Engineer: The target is a DUF4387 domain-containing protein from Bacillota: MAETKNIRELVDVIRSKNAGPYEITFDFIFKSFDIYEKVKASKVINERLIAELYDIAIEDVISVINYDQAKAIKATIVRPRSSGAVGETDVYGAQQHAPLLSIEVPWERSKYEED

The starting binder is an antibody Fv: VH: QVQLTESGPGLVAPSQSLSITCTVSGFSLDNFYIHWVRQPPGKGLEWLVVIWGNGLKFYNSALKSRLSISKDNSKSQVFLKMNSLQTDDTAMYYCARSATMKYWGQGTTLTVSS VL: DIELTQSPATLSVTPGDSVSLSCRASQSVDELLHWYQQKSHESPRLLIKYISTLNSGIPSRFSGSGSGTDFTLSINSVETEDFGMYFCQQHLNSQRTFGGGTKLEIK

The two are predicted to dock like this:
């Protein structure tokens, strides 16, 4: 029985874009408000996880913000200092979100329906 | 500086259990993934298990029934237990940090032999 | 389970040669594919993450490419310190698997 769901099953899209010369922003746009609320409540997407996935100091995660009205979570980071390799991949911003594709969210099945 | 050090019994008899420890320094276990990976002599690498900073655990599906992982943040230690050892469990056992396994320990050798 | 098949098993070269090592996945791994080097009697070392991103401190003569199921590690002008084993690894679906490895040896 699956104990988690991968983020790719839960979002419509993960977008990345440069938020200036030294910052990258990622938007998780969830498929539904119900999914968004479960992911928000899990607290899995947080500054510690983002710092781990991008191999940066936690201080370089500028923010992780929930946008309830948009069923979205936005994470903003400082570009890694060894950005030569990261800069090599930002020709197409699609590659910048690849570390986020491994996120797993605790997910309850119908088992707690008490039968 | 980031360091990982594995320690274990070295030699165990078949059918017994392995218990090995990864002791870490330079970072908090609350913030990072820790993996166990093994390598039989002269062979390739086999991933065993990961524990995330938040405590989520993911096991190699072929070995899941024999493996458990836990950690003690106050001691900066991660523990691997493997039951029902056989001679083909003889290997170098490594712990590694990060989602992409950027930092590795030196490994500890386990020999399963009667 | 996703299998990774590496080829060739052994590649014998002279320092200065340029080489390519192949990793083929049994199904798409999205971009969750990484490359490691392991020298004799040493722990593995991360070279390339997410197909093509060079890990910090890795020389620029290493590069990665590919998509879908077919991936390549390239070494431009092999140096004597490059001989050893090379492994690809994927981590789609919370499972991590390594390829069987390619041994790069001096001719």

Where do they meet?

Analyst: The VH loops cover the target's helical Arg48, Leu49 and Glu52, nearby Asp55, and strand residues Thr4, Glu104 and Pro106. The VL loops reach target Arg8 and a nonpolar helical patch of Ala98, Pro99 and Leu101. Binder residues carry VH or VL, and numbering is sequential along each chain. Every structure and binding verdict here comes from prediction, not measurement.

Engineer: The first round makes VH Tyr33→His in CDR-H1, where the tyrosine rests against target Leu49 and Glu52. Does binding rise?

Analyst: Yes, predicted binding rises, and this becomes the incumbent, the design that further mutations build on. The histidine gives up Leu49 but stays against Glu52, adding a backbone hydrogen bond to it. A smaller ring may let the loop settle closer to that glutamate.

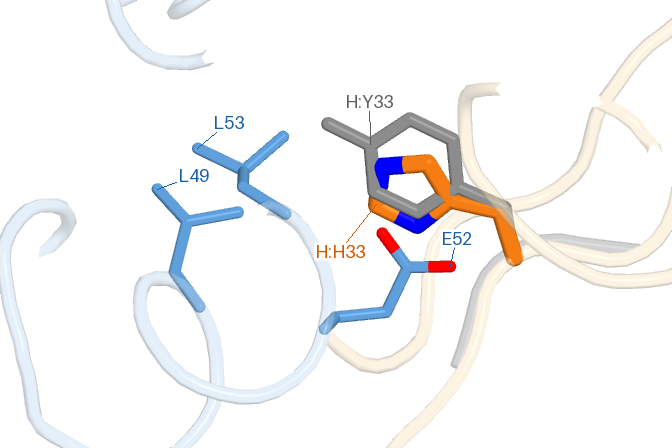
VH Tyr33→His, with the old side chain gray, the new one orange, and target Leu49, Glu52 and Leu53 blue. In every panel, a dashed line is a polar contact in that particular model; the text follows the consensus of the predictions, so the two can differ.

Engineer: Suppose we add VL Thr53→Glu in CDR-L2, where the threonine only grazes target Tyr92. What happens to binding?

Analyst: It is predicted to decrease, so the mutation is dropped. The glutamate finds no lasting partner, and VH His33 loses its backbone hydrogen bond to target Glu52. An unpaired charge at the rim may disturb how the whole binder sits.

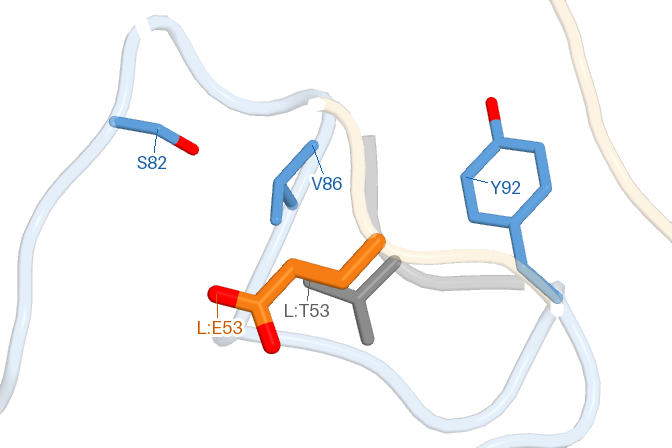
VL Thr53→Glu with target Ser82, Val86 and Tyr92.

Engineer: VL Asp30→Val/Leu32→Arg changes CDR-L1, where the aspartate forms a salt bridge with target Arg8 and the leucine touches target Leu101. Better, worse or a tie?

Analyst: Far worse in the prediction, with no reliable bound arrangement. Removing an acid and adding a base near Arg8 could cause repulsion, and arginine is a poor partner for Leu101, but the two mutations cannot be separated.

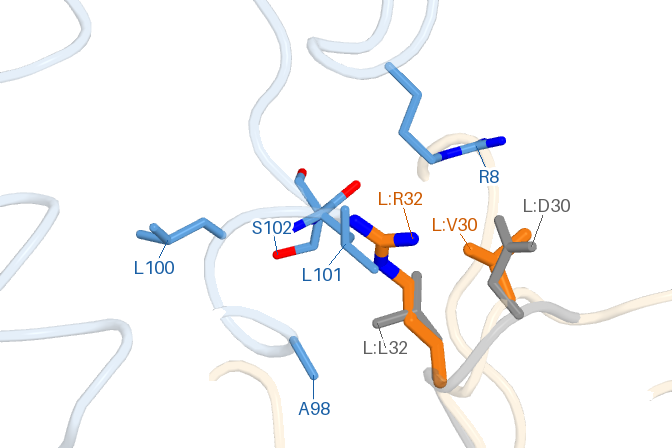
VL Asp30→Val/Leu32→Arg overlaid on the incumbent's pose, with target Arg8, Ala98 and Leu101.

Engineer: What about VH Asn31→Lys/VL Leu32→Trp? The CDR-H1 asparagine hydrogen-bonds to target Arg48, and the leucine meets target Leu101. Worth it?

Analyst: Probably not; binding is predicted to fall steeply, and the binder's placement becomes uncertain. Lysine could repel Arg48 and tryptophan could crowd the helix around Leu101. Either or both might be responsible.

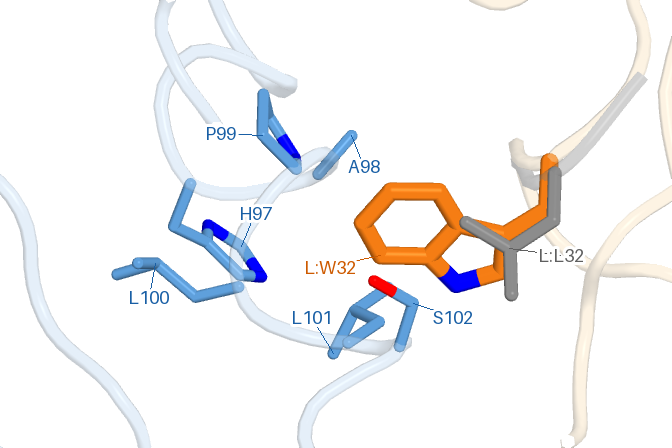
VL Leu32→Trp overlaid on the incumbent's pose, with target residues His97 through Ser102.

Engineer: Take VH Leu56→Val/VL Glu31→Gln. The CDR-H2 leucine lies against target Pro106, the CDR-L1 glutamate against target Gln95. True or false: this no longer binds as well as the incumbent.

Analyst: True, it is expected to bind far less well, and there is no trustworthy pose to inspect. Both mutations look mild, but valine may fall short of Pro106, while glutamine removes a charge that might matter.

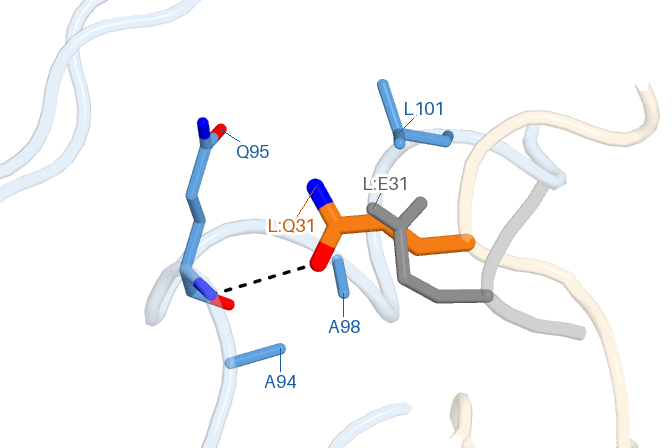
VL Glu31→Gln with target Ala94, Gln95, Ala98 and Leu101.

Engineer: In CDR-L2, VL Tyr50 covers target Ala98 and Pro99. Would ordering VL Tyr50→Arg give me a better binder?

Analyst: No, a much worse one by prediction, with no convincing docked position. An aromatic ring offers a broad face to alanine and proline, and a flexible, charged arginine probably cannot replace it on that nonpolar surface.

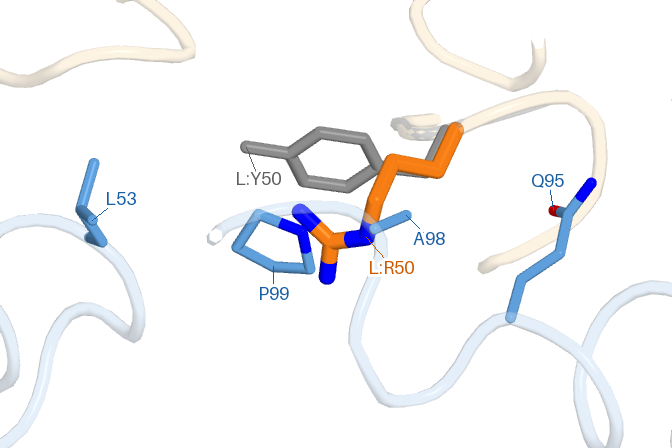
VL Tyr50→Arg overlaid on the incumbent's pose, with target Leu53, Gln95, Ala98 and Pro99.

Engineer: VL Ser94→Gly removes a CDR-L3 side chain that touches target Glu104. Does binding go up?

Analyst: No, computed binding goes down. Yet the glycine makes a backbone hydrogen bond to Glu104, VL Glu31 picks up target Ala98, and VL His91 reaches target Ser102. Those contacts don't explain the loss, though a more flexible loop might.

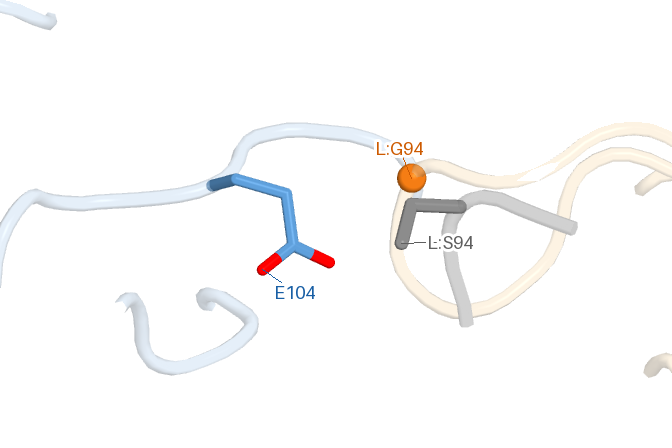
VL Ser94→Gly with target Glu104.

Engineer: Say we introduce VL Asp30→Glu/Asn93→Ser. Both old residues hold target Arg8, the aspartate by a salt bridge and the CDR-L3 asparagine by a hydrogen bond. What does binding do?

Analyst: Predicted binding stays about the same, so the incumbent remains. The glutamate keeps the salt bridge, while the serine has no stable contact. The pose shifts, bringing VH Ala99 against target Leu53 and letting VL His91 touch and hydrogen-bond to target Ser102. These gains may offset the lost bond.

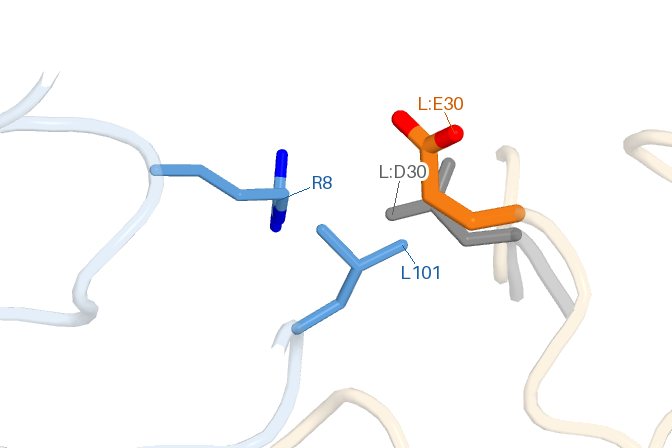
VL Asp30→Glu with target Arg8 and Leu101.

Engineer: VH Phe32→Glu replaces a CDR-H1 ring that leans on target Glu52. Would you tag it better, worse or tied?

Analyst: Worse, as modelled. The new carboxylate sits close to that of Glu52, so repulsion between like charges probably replaces a useful packing contact.

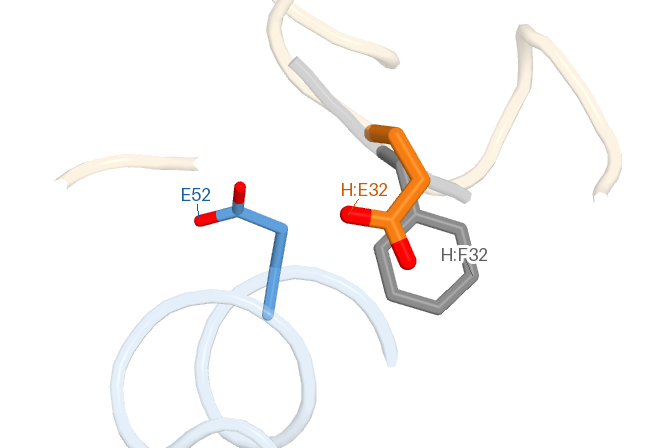
VH Phe32→Glu with target Glu52.

Engineer: VL Tyr50→Phe takes the hydroxyl off the ring over target Ala98 and Pro99. Is that worthwhile?

Analyst: Probably not; weaker binding is predicted. Phenylalanine still covers both residues, so the contacts leave the drop unexplained. The loss is milder than with arginine, suggesting that the ring does much of the work and the hydroxyl adds something.

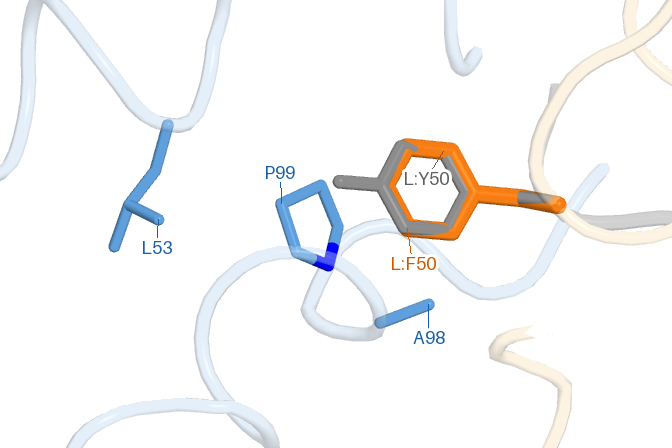
VL Tyr50→Phe with target Leu53, Ala98 and Pro99.

Engineer: VH Leu56→Val/VL Ser94→Thr alters the residues touching target Pro106 and Glu104, respectively. True or false: binding falls below the incumbent's.

Analyst: True, far below in the prediction, and no dependable pose emerges. Both new side chains branch next to the backbone, which may strain their loops. VH Val56 has now appeared in two large losses, which makes it suspect, but neither round isolates it.

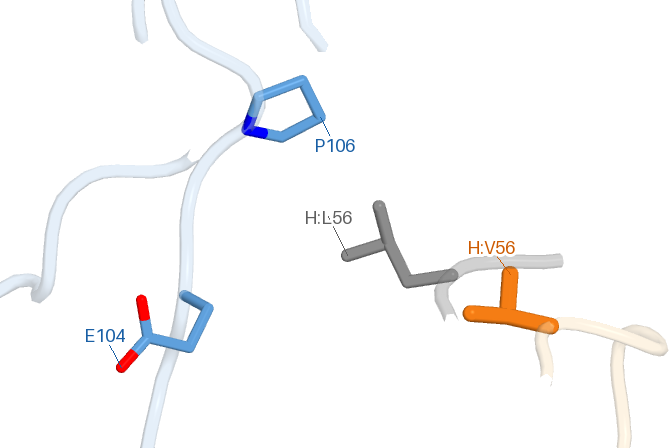
VH Leu56→Val with target Glu104 and Pro106.

Engineer: VH Trp52 in CDR-H2 spans target Leu49, Ile103 and Glu104. Would I get a better binder by ordering VH Trp52→His?

Analyst: No, a far worse binder is predicted, and its position on the target is unresolved. Tryptophan's broad ring bridges helix and strand. Histidine is probably too small and polar to cover that largely hydrophobic surface.

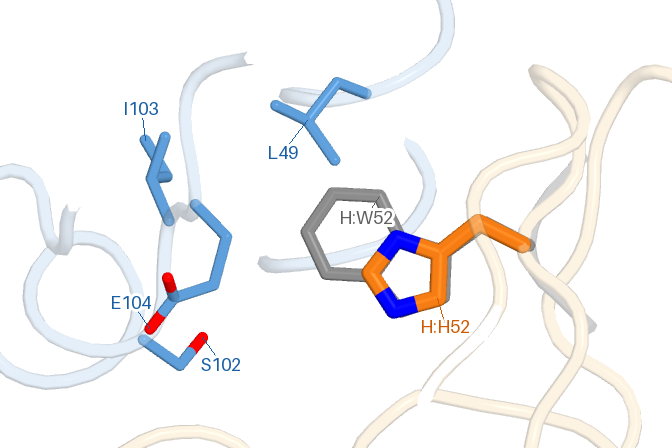
VH Trp52→His with target Leu49, Ser102, Ile103 and Glu104.

Engineer: Now VH Phe58→Leu/VL Ser94→Leu. The CDR-H2 phenylalanine lies on target Thr4 and Glu104, and the serine also meets Glu104. Does binding rise?

Analyst: No, it is computed to fall sharply, leaving no credible pose. Losing the flat ring may weaken packing on the strands, and leucine may be too bulky for the serine's space. Their individual shares are unknown.

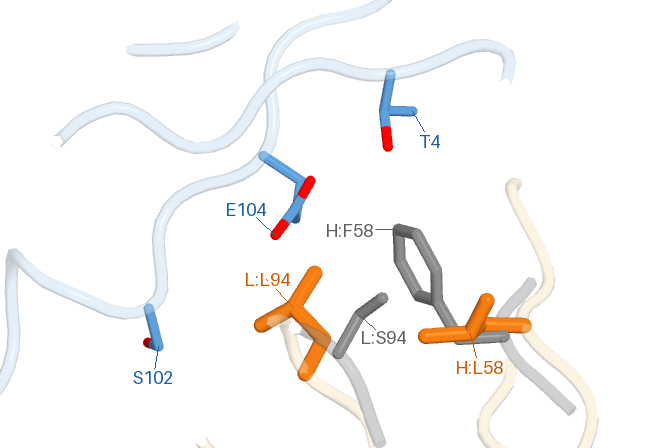
VH Phe58→Leu/VL Ser94→Leu overlaid on the incumbent's pose, with target Thr4, Ser102 and Glu104.

Engineer: Suppose VL Leu32→Gly goes in alone, removing the side chain against target Leu101. How does binding respond?

Analyst: Predicted binding decreases greatly, and the binder cannot be placed with confidence. This round isolates the position: the leucine probably supplies important hydrophobic packing, though glycine may also loosen the loop. A need for a well-fitted nonpolar group would also agree with the arginine and tryptophan rounds.

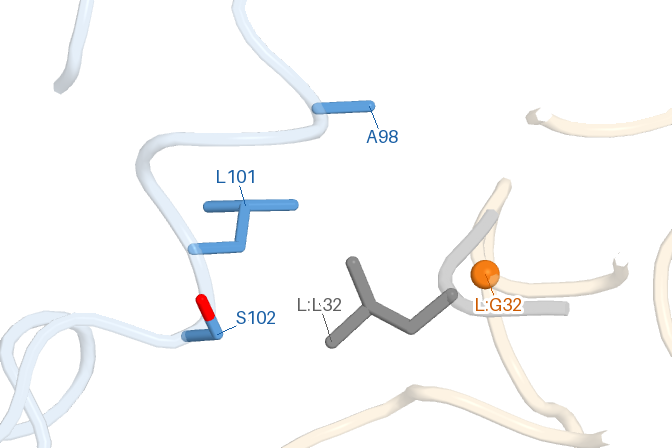
VL Leu32→Gly with target Ala98, Leu101 and Ser102.

Engineer: VH Phe32→His/VL Asp30→Glu changes the ring against target Glu52 and the acid paired with target Arg8. Better, worse or a tie?

Analyst: Far better in the prediction, and it becomes the incumbent. The histidine keeps ring contact with Glu52 and adds a hydrogen bond, while VL Glu30 only brushes target Arg8 and Leu101. VH Asn31 gains contact with target Ile58, and VH Ala99 with target Leu53. A ring that can donate a hydrogen bond plausibly suits Glu52, but neither mutation appears alone, so the credit belongs to the pair.

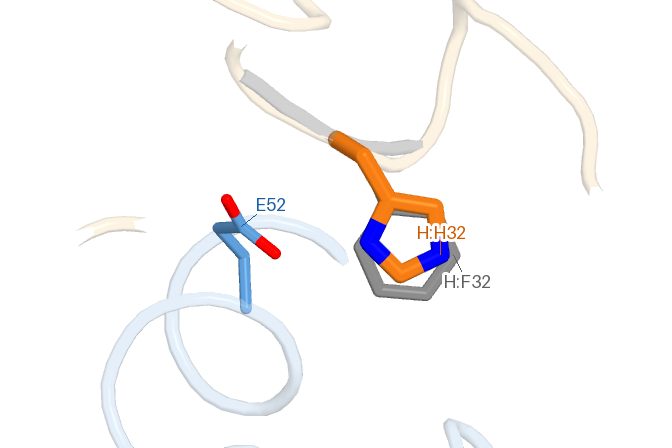
VH Phe32→His with target Glu52.

Engineer: Which design is best overall?

Analyst: The one carrying VH Phe32→His/VH Tyr33→His/VL Asp30→Glu. It is predicted to bind far better than the start, with a confidently modelled interface. Its sequence is: VH: QVQLTESGPGLVAPSQSLSITCTVSGFSLDNHHIHWVRQPPGKGLEWLVVIWGNGLKFYNSALKSRLSISKDNSKSQVFLKMNSLQTDDTAMYYCARSATMKYWGQGTTLTVSS VL: DIELTQSPATLSVTPGDSVSLSCRASQSVEELLHWYQQKSHESPRLLIKYISTLNSGIPSRFSGSGSGTDFTLSINSVETEDFGMYFCQQHLNSQRTFGGGTKLEIK

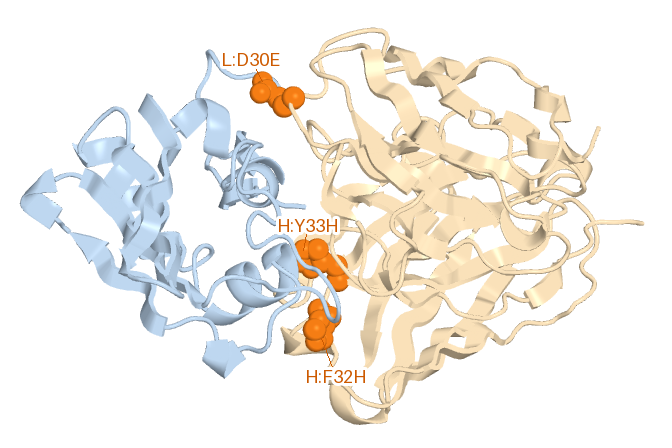
The whole final complex, with the target pale blue, the binder pale orange, and side chains that differ from the start as orange spheres.

Engineer: So what does this target want from a binder?

Analyst: The predictions favor small, polar rings at VH 32 and 33, gathered around target Glu52 with a backbone hydrogen bond from VH Ala99. On either side, VH Asn31 hydrogen-bonds to target Arg48 and VH Lys102 pairs with target Asp55.

They also favor closely fitted packing. Single mutations support keeping VH Trp52 across target Leu49 and Ile103, VL Tyr50 with its hydroxyl over target Ala98 and Pro99, VL Leu32 against target Leu101, and small, polar VL Ser94 beside target Glu104. The case for VH Leu56 and VH Phe58 rests only on paired mutations. Target Arg8 keeps VL Leu92 and VL Asn93 as partners, but its salt bridge appears dispensable.

The predictions disfavor an acid beside target Glu52 or at VL 53, positive charge on the nonpolar helical patch, and smaller replacements for the hydrophobic anchors.